Redesigning a nanobody against the N-terminal domain of a bacterial ATP synthase delta/epsilon subunit

The surface covered by this nanobody is a mixed one. Part of it is the exposed face of several strands, where greasy side chains sit beside small polar ones, and the rest is a pair of loops carrying a proline, a tyrosine and some charged residues. It belongs to the F1 complex delta/epsilon subunit N-terminal domain-containing protein of ATP synthase, from a Bacillota bacterium; the chain used may be only one domain of it. The structures and the binding effects described here all came out of a structure prediction model, and none was measured at the bench.

Target sequence: MNNLFDVDIICDEKPTISFEATLINVKTSSGVRGIMANCDPVVAILIPSVIEIVKDNNRNKIRIGEGFLSFNKKATILVKDYEAI
Starting nanobody sequence: QVQLQESGGGLVQAGGSLRLSCAVSGIVFSKSIMYWYRQAPGKQRELVAIIILEGLTTYADSAKGRFTISRDNTKNTVYLQMDNLKPEDTAVYYCNARRGSSEYWGQGTQVTVSS

Co-folded model of the target and the binder:
Amino acid sequence: MNNLFDVDIICDEKPTISFEATLINVKTSSGVRGIMANCDPVVAILIPSVIEIVKDNNRNKIRIGEGFLSFNKKATILVKDYEAI
Amino acid sequence: QVQLQESGGGLVQAGGSLRLSCAVSGIVFSKSIMYWYRQAPGKQRELVAIIILEGLTTYADSAKGRFTISRDNTKNTVYLQMDNLKPEDTAVYYCNARRGSSEYWGQGTQVTVSS
């Protein structure tokens, strides 16, 4: 119904970050991948990188450690850490 | 050396609004993740909101739609705008900053919402 999807970034030592996005760009072990609300379900291994989050024509970046992405209508990102840039 | 100083708490009628501020010194504020927590008497401290940067925020369910976290990196200050306050929002509100492995807490500011 809309182009927004929920995103959780979860790590062990810090609170979960939860937000909405229209697009996230992530670096996986197999290359860069863009996730949008209409994407098919996907599971991928994430490498340490900066992810890009797009909502309302704003682009935001956050640094993550290695981890795992699971997307099925909602993005769940399990990572060792997240940091402000 | 590092100081987090909350302000803006007080007594307010239900349905009212308050704006909390937390002034930060002694760390690189623009690279710090800022949090608001609250603790009511006899309850566990609970997360209220997170701001990593102006466009990346998280809210606890109890805060969604009523509270807004924001930051001003030129003033090294994080804010919590609290609207439509309810008696159950009565608590001491704490500012928390994280940068790398370091974590810092403010002393807290009391918010009391009367019916």

Residues are numbered sequentially along each chain, not by an antibody scheme. On the target, the strand part of the site comprised Ile17, Ser18 and Phe19, with Ile53 and Asn60 nearby, and the loop part comprised Glu13 to Pro15 and Tyr82 to Ala84. In the starting model, the nanobody's CDR2 lay over the strands. Its Ile52 packed on Ile17 and Ala84, Leu53 on Asn60, and Leu56 on Phe19 and Ile53, while Thr58 packed on Ile17 and Ser18 and its side chain hydrogen-bonded to the backbone of Ser18. From CDR1, Ile33 met Tyr82 and Tyr35 met Pro15. From CDR3, Arg98 lay along Lys14 and its side chain bonded to the backbone of Glu13. Each step below was compared with the incumbent, the best design so far, and its swaps were kept only if the prediction improved.

Logged first was Ile50Phe, in CDR2. Predicted affinity for the target: much worsened. Ile50 of the nanobody had made only light contact with the target's Pro15 and Thr16, yet with phenylalanine there the model could no longer place the nanobody confidently. The likely reason is size, an aromatic ring being bulkier than isoleucine at a spot close to the target. The starting design remained the incumbent.

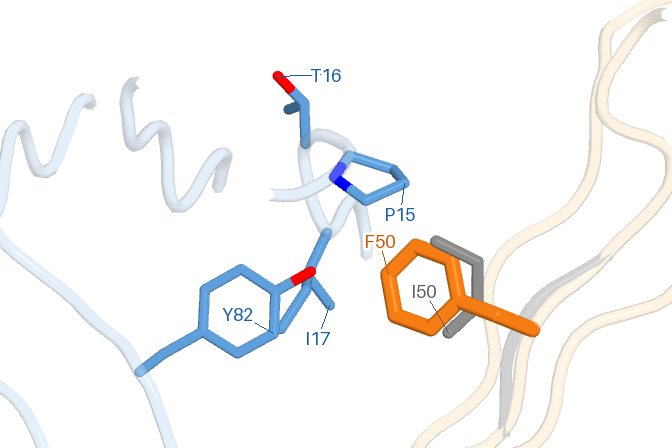
Ile50Phe laid onto the earlier design's pose, with the old side chain in gray, the new one in orange, and the target's Pro15, Thr16, Ile17 and Tyr82 in blue. Dashes in these pictures mark polar contacts in a single prediction; some don't hold up in repeat predictions, and the text doesn't count them.

What the Leu53Asn variant did to predicted binding, relative to the incumbent, was improve it. Leu53, in CDR2, had set a greasy side chain against the target's polar Asn60. The new asparagine touched Asn60 and Lys61 only lightly, while the nanobody's Leu56 now reached Asn60 as well. A polar side chain probably suits this polar edge better than leucine did. Asn53 was carried forward.

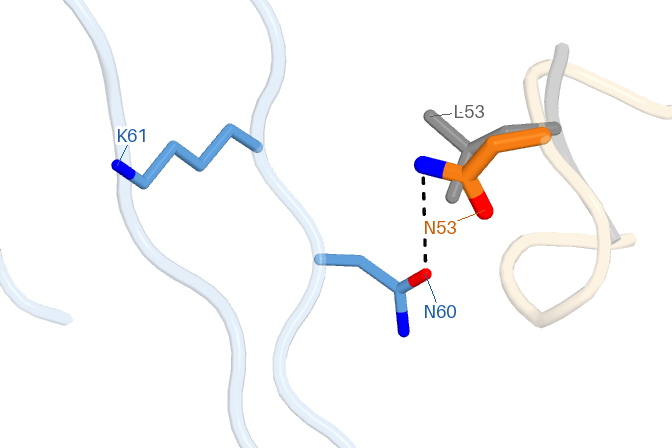
Leu53Asn, with the target's Asn60 and Lys61.

Leu56Ile, also in CDR2, was predicted to be binding-neutral. Leu56 had packed on the target's Phe19, Ile53 and Asn60; isoleucine kept all three and added Ile62, while the nanobody's Ile50 came to rest on Ile17. The two side chains are equally greasy and alike in size, which may be why the extra contacts changed so little. Leu56 stayed.

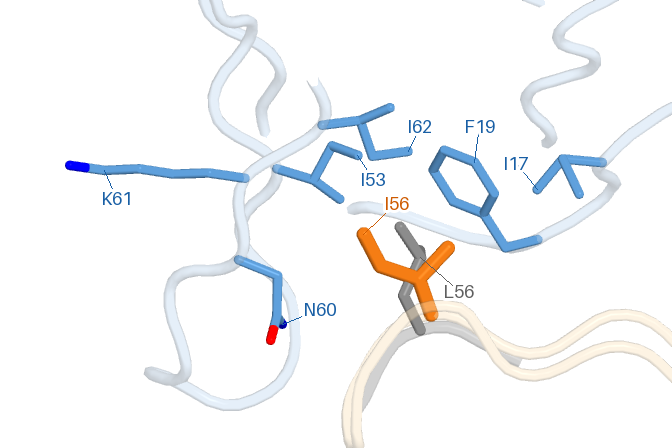
Leu56Ile, with the target's Ile17, Phe19, Ile53, Asn60, Lys61 and Ile62.

Gly100Tyr, in CDR3, was logged next. Predicted affinity for the target: maintained. Gly100 had lightly touched the target's Lys14 and Glu83. Tyr100 packed on Glu83, and its backbone formed a hydrogen bond to that residue; the nanobody's Ile50 again settled on Ile17. More contact did not bring a better prediction, and the contacts do not say why. The incumbent kept its glycine.

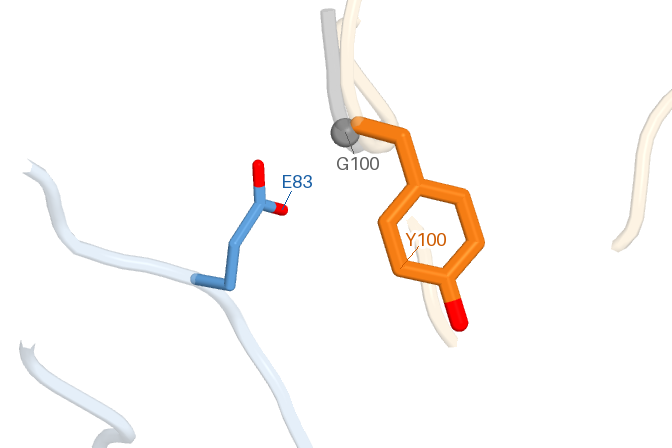
Gly100Tyr, with the target's Glu83.

What the Leu56Thr variant did to predicted binding, relative to the incumbent, was reduce it. Threonine held on to the target's Phe19 but lost the packing on Ile53 and Asn60. A smaller, more polar side chain presumably covers this greasy patch less well than leucine. Leu56 stayed in place.

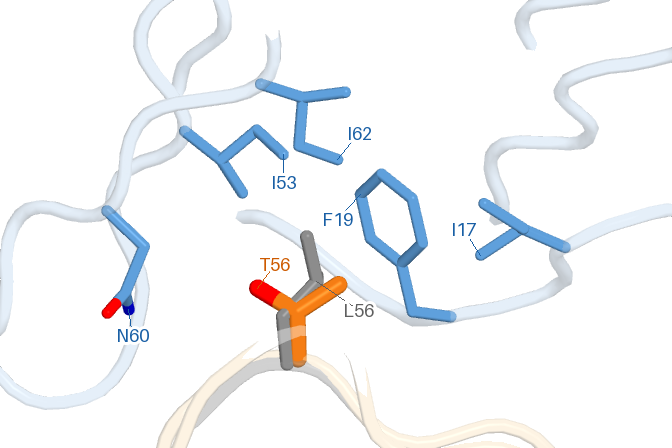
Leu56Thr, with the target's Ile17, Phe19, Ile53, Asn60 and Ile62.

Lys31Glu + Ile33Thr + Leu56Ile, two swaps in CDR1 and one in CDR2, was together a predicted gain for binding. Residue 31 stayed at the fringe, moving from light contact with the target's Ala84 and Ile85 to light contact with Glu83 and Ala84. At 33, isoleucine had packed on Tyr82 and Glu83, whereas threonine only grazed Tyr82 and Ala84. Ile56 again packed on Phe19, Ile53, Asn60 and Ile62. Elsewhere the nanobody's Ile52 gained Tyr82, Ile50 gained Ile17, and the backbone of Gly100 bonded to Glu83. Since Leu56Ile alone had been neutral, the gain probably needed one or both CDR1 swaps, but nothing here separates them. All three were carried forward.

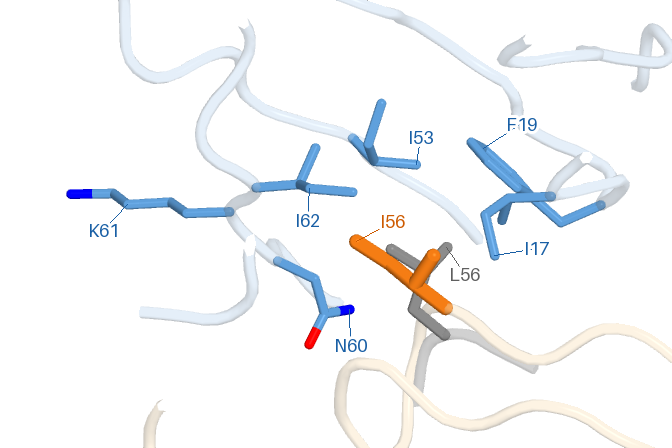
Leu56Ile from the triple swap, with the target's Ile17, Phe19, Ile53, Asn60, Lys61 and Ile62.

Ser30Lys, in CDR1, was logged next. Predicted affinity for the target: maintained. Serine had brushed the target's Ala84 and Ile85, and lysine did the same. A new hydrogen bond from the backbone of the nanobody's Gly55 to the target's Asn60 made no visible difference to the prediction. A residue this far out at the edge probably has little influence. Ser30 stayed.

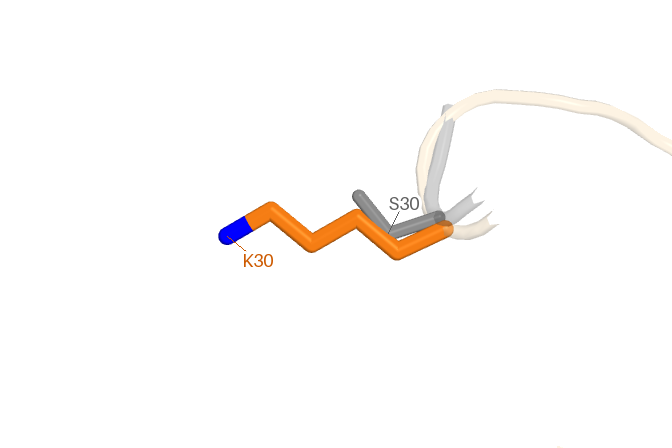
Ser30Lys, where no target residue is close enough to be drawn.

What the Ser30Leu + Ile56Val + Arg98Gln variant did to predicted binding, relative to the incumbent, was reduce it greatly. Leu30 touched the same two target residues as serine had, again lightly. Val56 kept Phe19 and Ile62 but lost Ile53 and Asn60. Gln98, in CDR3, only brushed Lys14, where arginine had packed on it and used its side chain to bond to the backbone of Glu13. The losses at 56 and 98 may both have contributed, since each new side chain is smaller than the old, but the step cannot divide the blame. None of the three was kept.

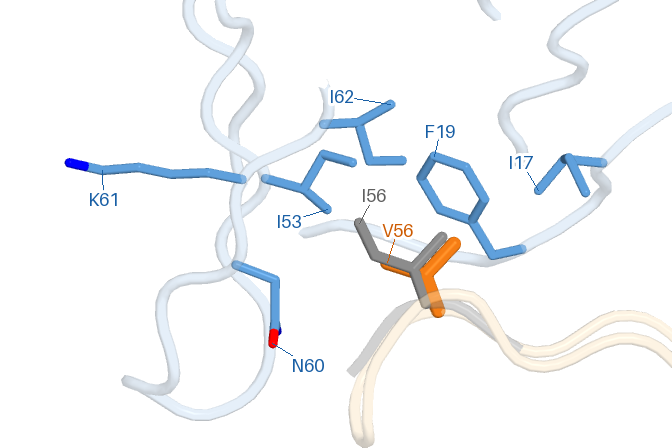
Ile56Val from the triple swap, with the target's Ile17, Phe19, Ile53, Asn60, Lys61 and Ile62.

Ile52Met, in the middle of CDR2, was a large predicted loss for binding. Ile52 had packed on the target's Ile17, Ile62, Tyr82 and Ala84. Methionine kept Ile62 and Ala84 but exchanged the other two for Asn60 and Lys61, and the whole nanobody shifted. Tyr35 gave up Pro15 and its hydrogen bond to Tyr82, its side chain bonding to the backbone of Ala84 instead; Ile50 left Ile17, and Thr33 moved onto Ala84 and Ile85. Methionine is longer than isoleucine and probably did not fit the same space. Ile52 stayed.

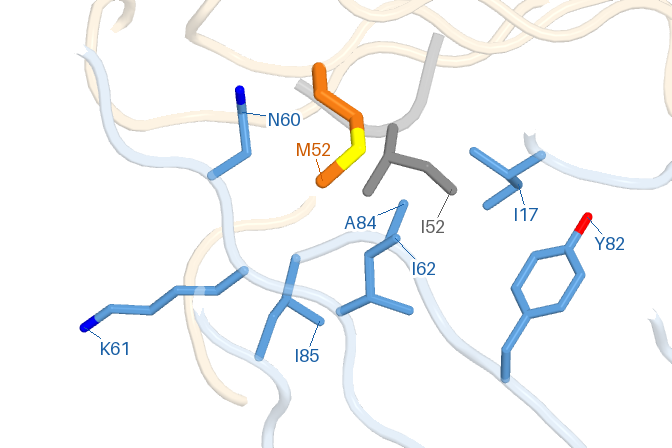
Ile52Met, with the target's Ile17, Asn60, Lys61, Ile62, Tyr82, Ala84 and Ile85.

Thr33Ser + Tyr35Leu + Thr58Arg was logged next. Predicted affinity for the target: much worsened. The model no longer gave a confident placement. Before the change, Thr33 had made light contact with the target's Tyr82 and Ala84, Tyr35 had packed on Pro15 and bonded to Tyr82, and Thr58 had packed on Ser18 and bonded to its backbone. Leucine cannot make the hydrogen bond that Tyr35 made, and arginine is far larger than threonine, so either could have done harm; the step does not tell them apart. The incumbent was unchanged.

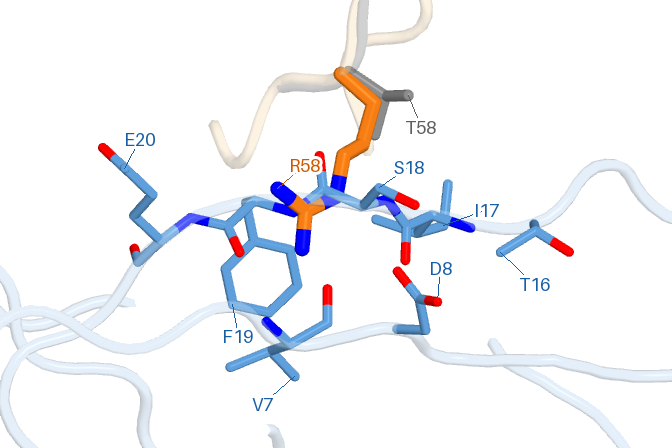
Thr58Arg from the triple swap, laid onto the earlier design's pose, with the target's Val7, Asp8, Thr16, Ile17, Ser18, Phe19 and Glu20.

What the Ile52Trp variant did to predicted binding, relative to the incumbent, was reduce it greatly. The isoleucine's contacts with the target's Ile17, Ile62, Tyr82 and Ala84 were replaced by no dependable pose at all. Tryptophan is greasy too, so bulk is the likelier problem, in keeping with what methionine did at the same position. Ile52 stayed.

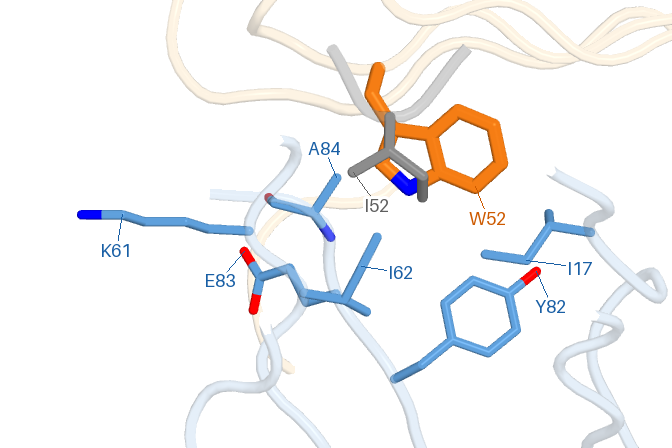
Ile52Trp, with the target's Ile17, Lys61, Ile62, Tyr82, Glu83 and Ala84.

Thr57Ile, in CDR2, was a predicted gain for binding. Threonine had only skimmed the target's Ser18 and Phe19, and isoleucine did no more than that. The contacts leave the improvement unexplained. Ile57 was carried forward.

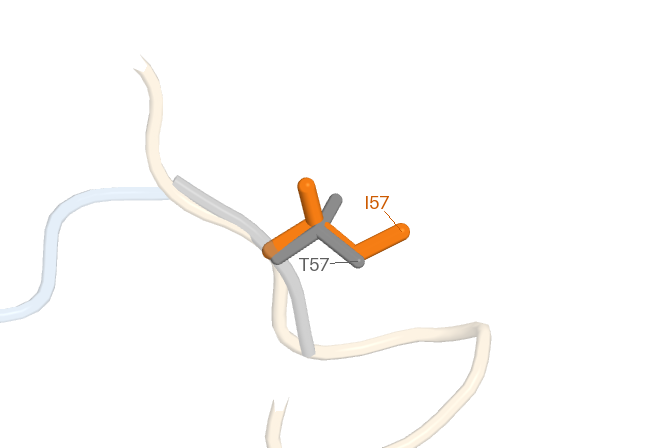
Thr57Ile, where no target residue is close enough to be drawn.

Thr58Phe, next door in CDR2, was logged next. Predicted affinity for the target: much worsened. Thr58 had packed on the target's Ile17 and Ser18, with its side chain bonded to the backbone of Ser18. With phenylalanine the model found no pose it could trust. The new side chain is much larger and cannot form that hydrogen bond, and either fault might be to blame. Thr58 stayed.

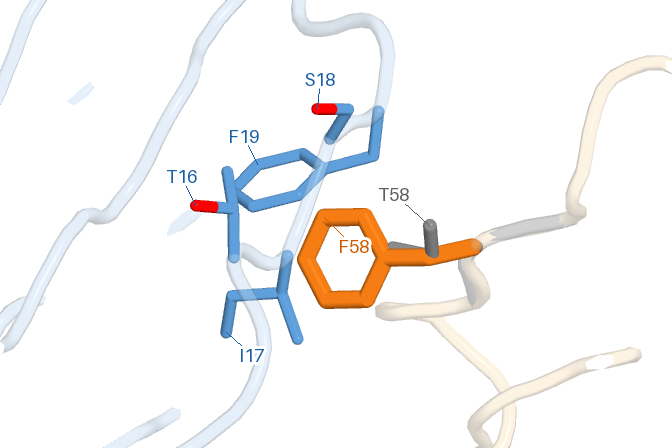
Thr58Phe laid onto the earlier design's pose, with the target's Thr16, Ile17, Ser18 and Phe19.

What the Thr58Leu variant did to predicted binding, relative to the incumbent, was reduce it greatly. Once more the placement became unreliable. Leucine is smaller than phenylalanine but still bulkier than threonine, and it too lacks a group to bond with the backbone of the target's Ser18. Thr58 stayed.

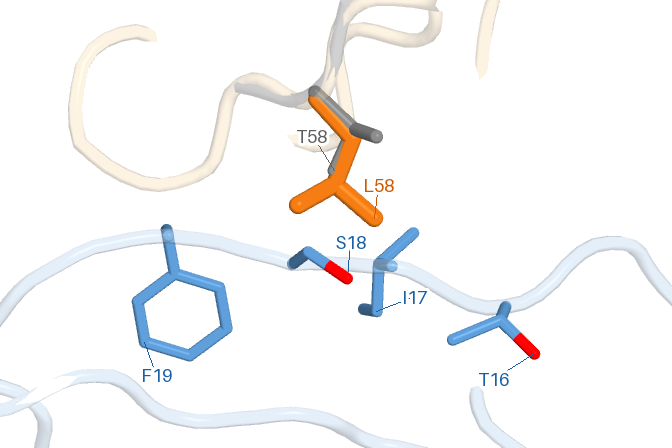
Thr58Leu laid onto the earlier design's pose, with the target's Thr16, Ile17, Ser18 and Phe19.

Thr58Asn was a large predicted loss for binding. Here the model still showed the packing on the target's Ile17 and Ser18, and the side chain still bonded to the backbone of Ser18. The listed contacts therefore do not explain the drop, and keeping that hydrogen bond was evidently not enough. Thr58 stayed.

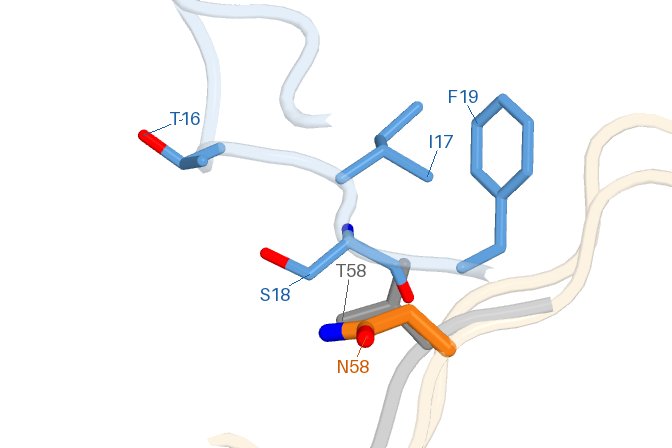
Thr58Asn, with the target's Thr16, Ile17, Ser18 and Phe19.

Glu31Ile + Asn53Asp + Gly55Arg was logged next. Predicted affinity for the target: much worsened. Confidence in the pose was lost. In the incumbent, Glu31 had lightly touched the target's Ala84 and Ile85, Asn53 had packed on Asn60 with its side chain bonded to the backbone of Lys61, and Gly55 had lain lightly against Phe19 and Asn60. Arginine is far bulkier than glycine and may have crowded the surface, but with three swaps made at once the cause stays open. None was kept.

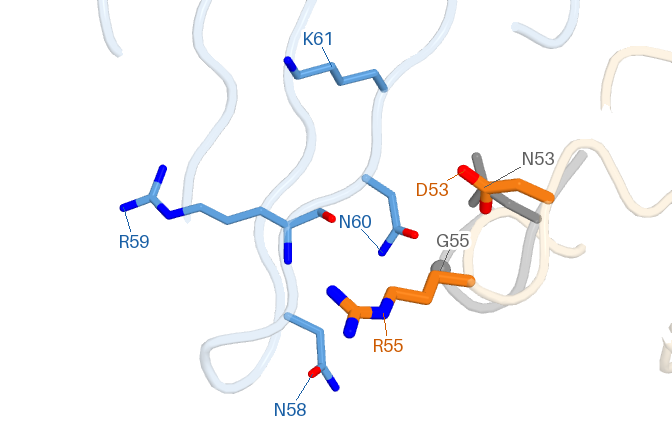
Gly55Arg and Asn53Asp laid onto the earlier design's pose, with the target's Asn58, Arg59, Asn60 and Lys61.

That left the design from the Thr57Ile step as the overall best, predicted to bind far better than the starting nanobody. It differs from the start by Lys31Glu, Ile33Thr, Leu53Asn, Leu56Ile and Thr57Ile.

Final nanobody sequence: QVQLQESGGGLVQAGGSLRLSCAVSGIVFSESTMYWYRQAPGKQRELVAIIINEGIITYADSAKGRFTISRDNTKNTVYLQMDNLKPEDTAVYYCNARRGSSEYWGQGTQVTVSS

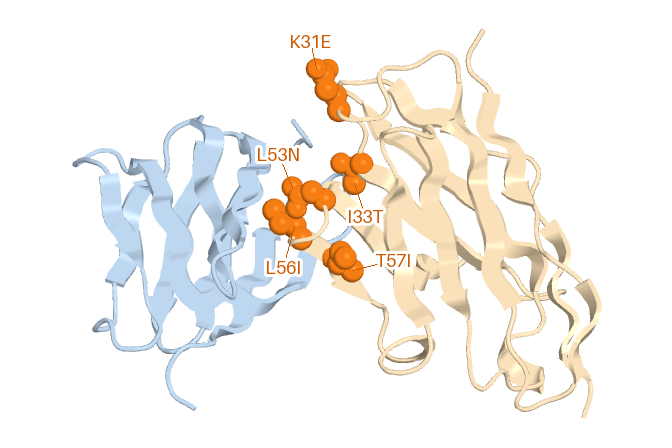
The whole final complex, with the target in pale blue, the nanobody in pale orange, and the side chains that differ from the start as orange spheres.

What the predictions favor for this target is a closely fitted CDR2 supported by the other two loops. Position 52 wants isoleucine, which sits among the target's Ile17, Ile62, Tyr82 and Ala84; both larger side chains tried there did badly. Position 50, beside Pro15, likewise did not accept a phenylalanine. Position 56 wants a greasy side chain of full size over Phe19, Ile53 and Ile62: leucine and isoleucine were equivalent, threonine was worse, and valine appeared only in a losing combination. Position 58 should stay threonine, against Ile17 and Ser18. All four replacements there went with large losses, though arginine came with other swaps and the failure of asparagine has no visible cause.

At position 53, facing Asn60 and Lys61, polar asparagine was favored over leucine, while aspartate was tried only in company and remains unjudged. Isoleucine at 57 helped for reasons the contacts do not show. Glutamate at 31 and threonine at 33 arrived together in a winning step, so their separate worth is unknown. Tyr35, on Pro15 and Tyr82, and Arg98, on Lys14, look worth keeping, but they too were changed only alongside other residues. Positions 30 and 100 seem more forgiving, since Ser30Lys and Gly100Tyr each left the prediction about where it was. The main things to avoid are added bulk at 50, 52 and 58, a smaller polar side chain at 56, and the assumption that more contacts, or the same contacts, guarantee a better or equal result.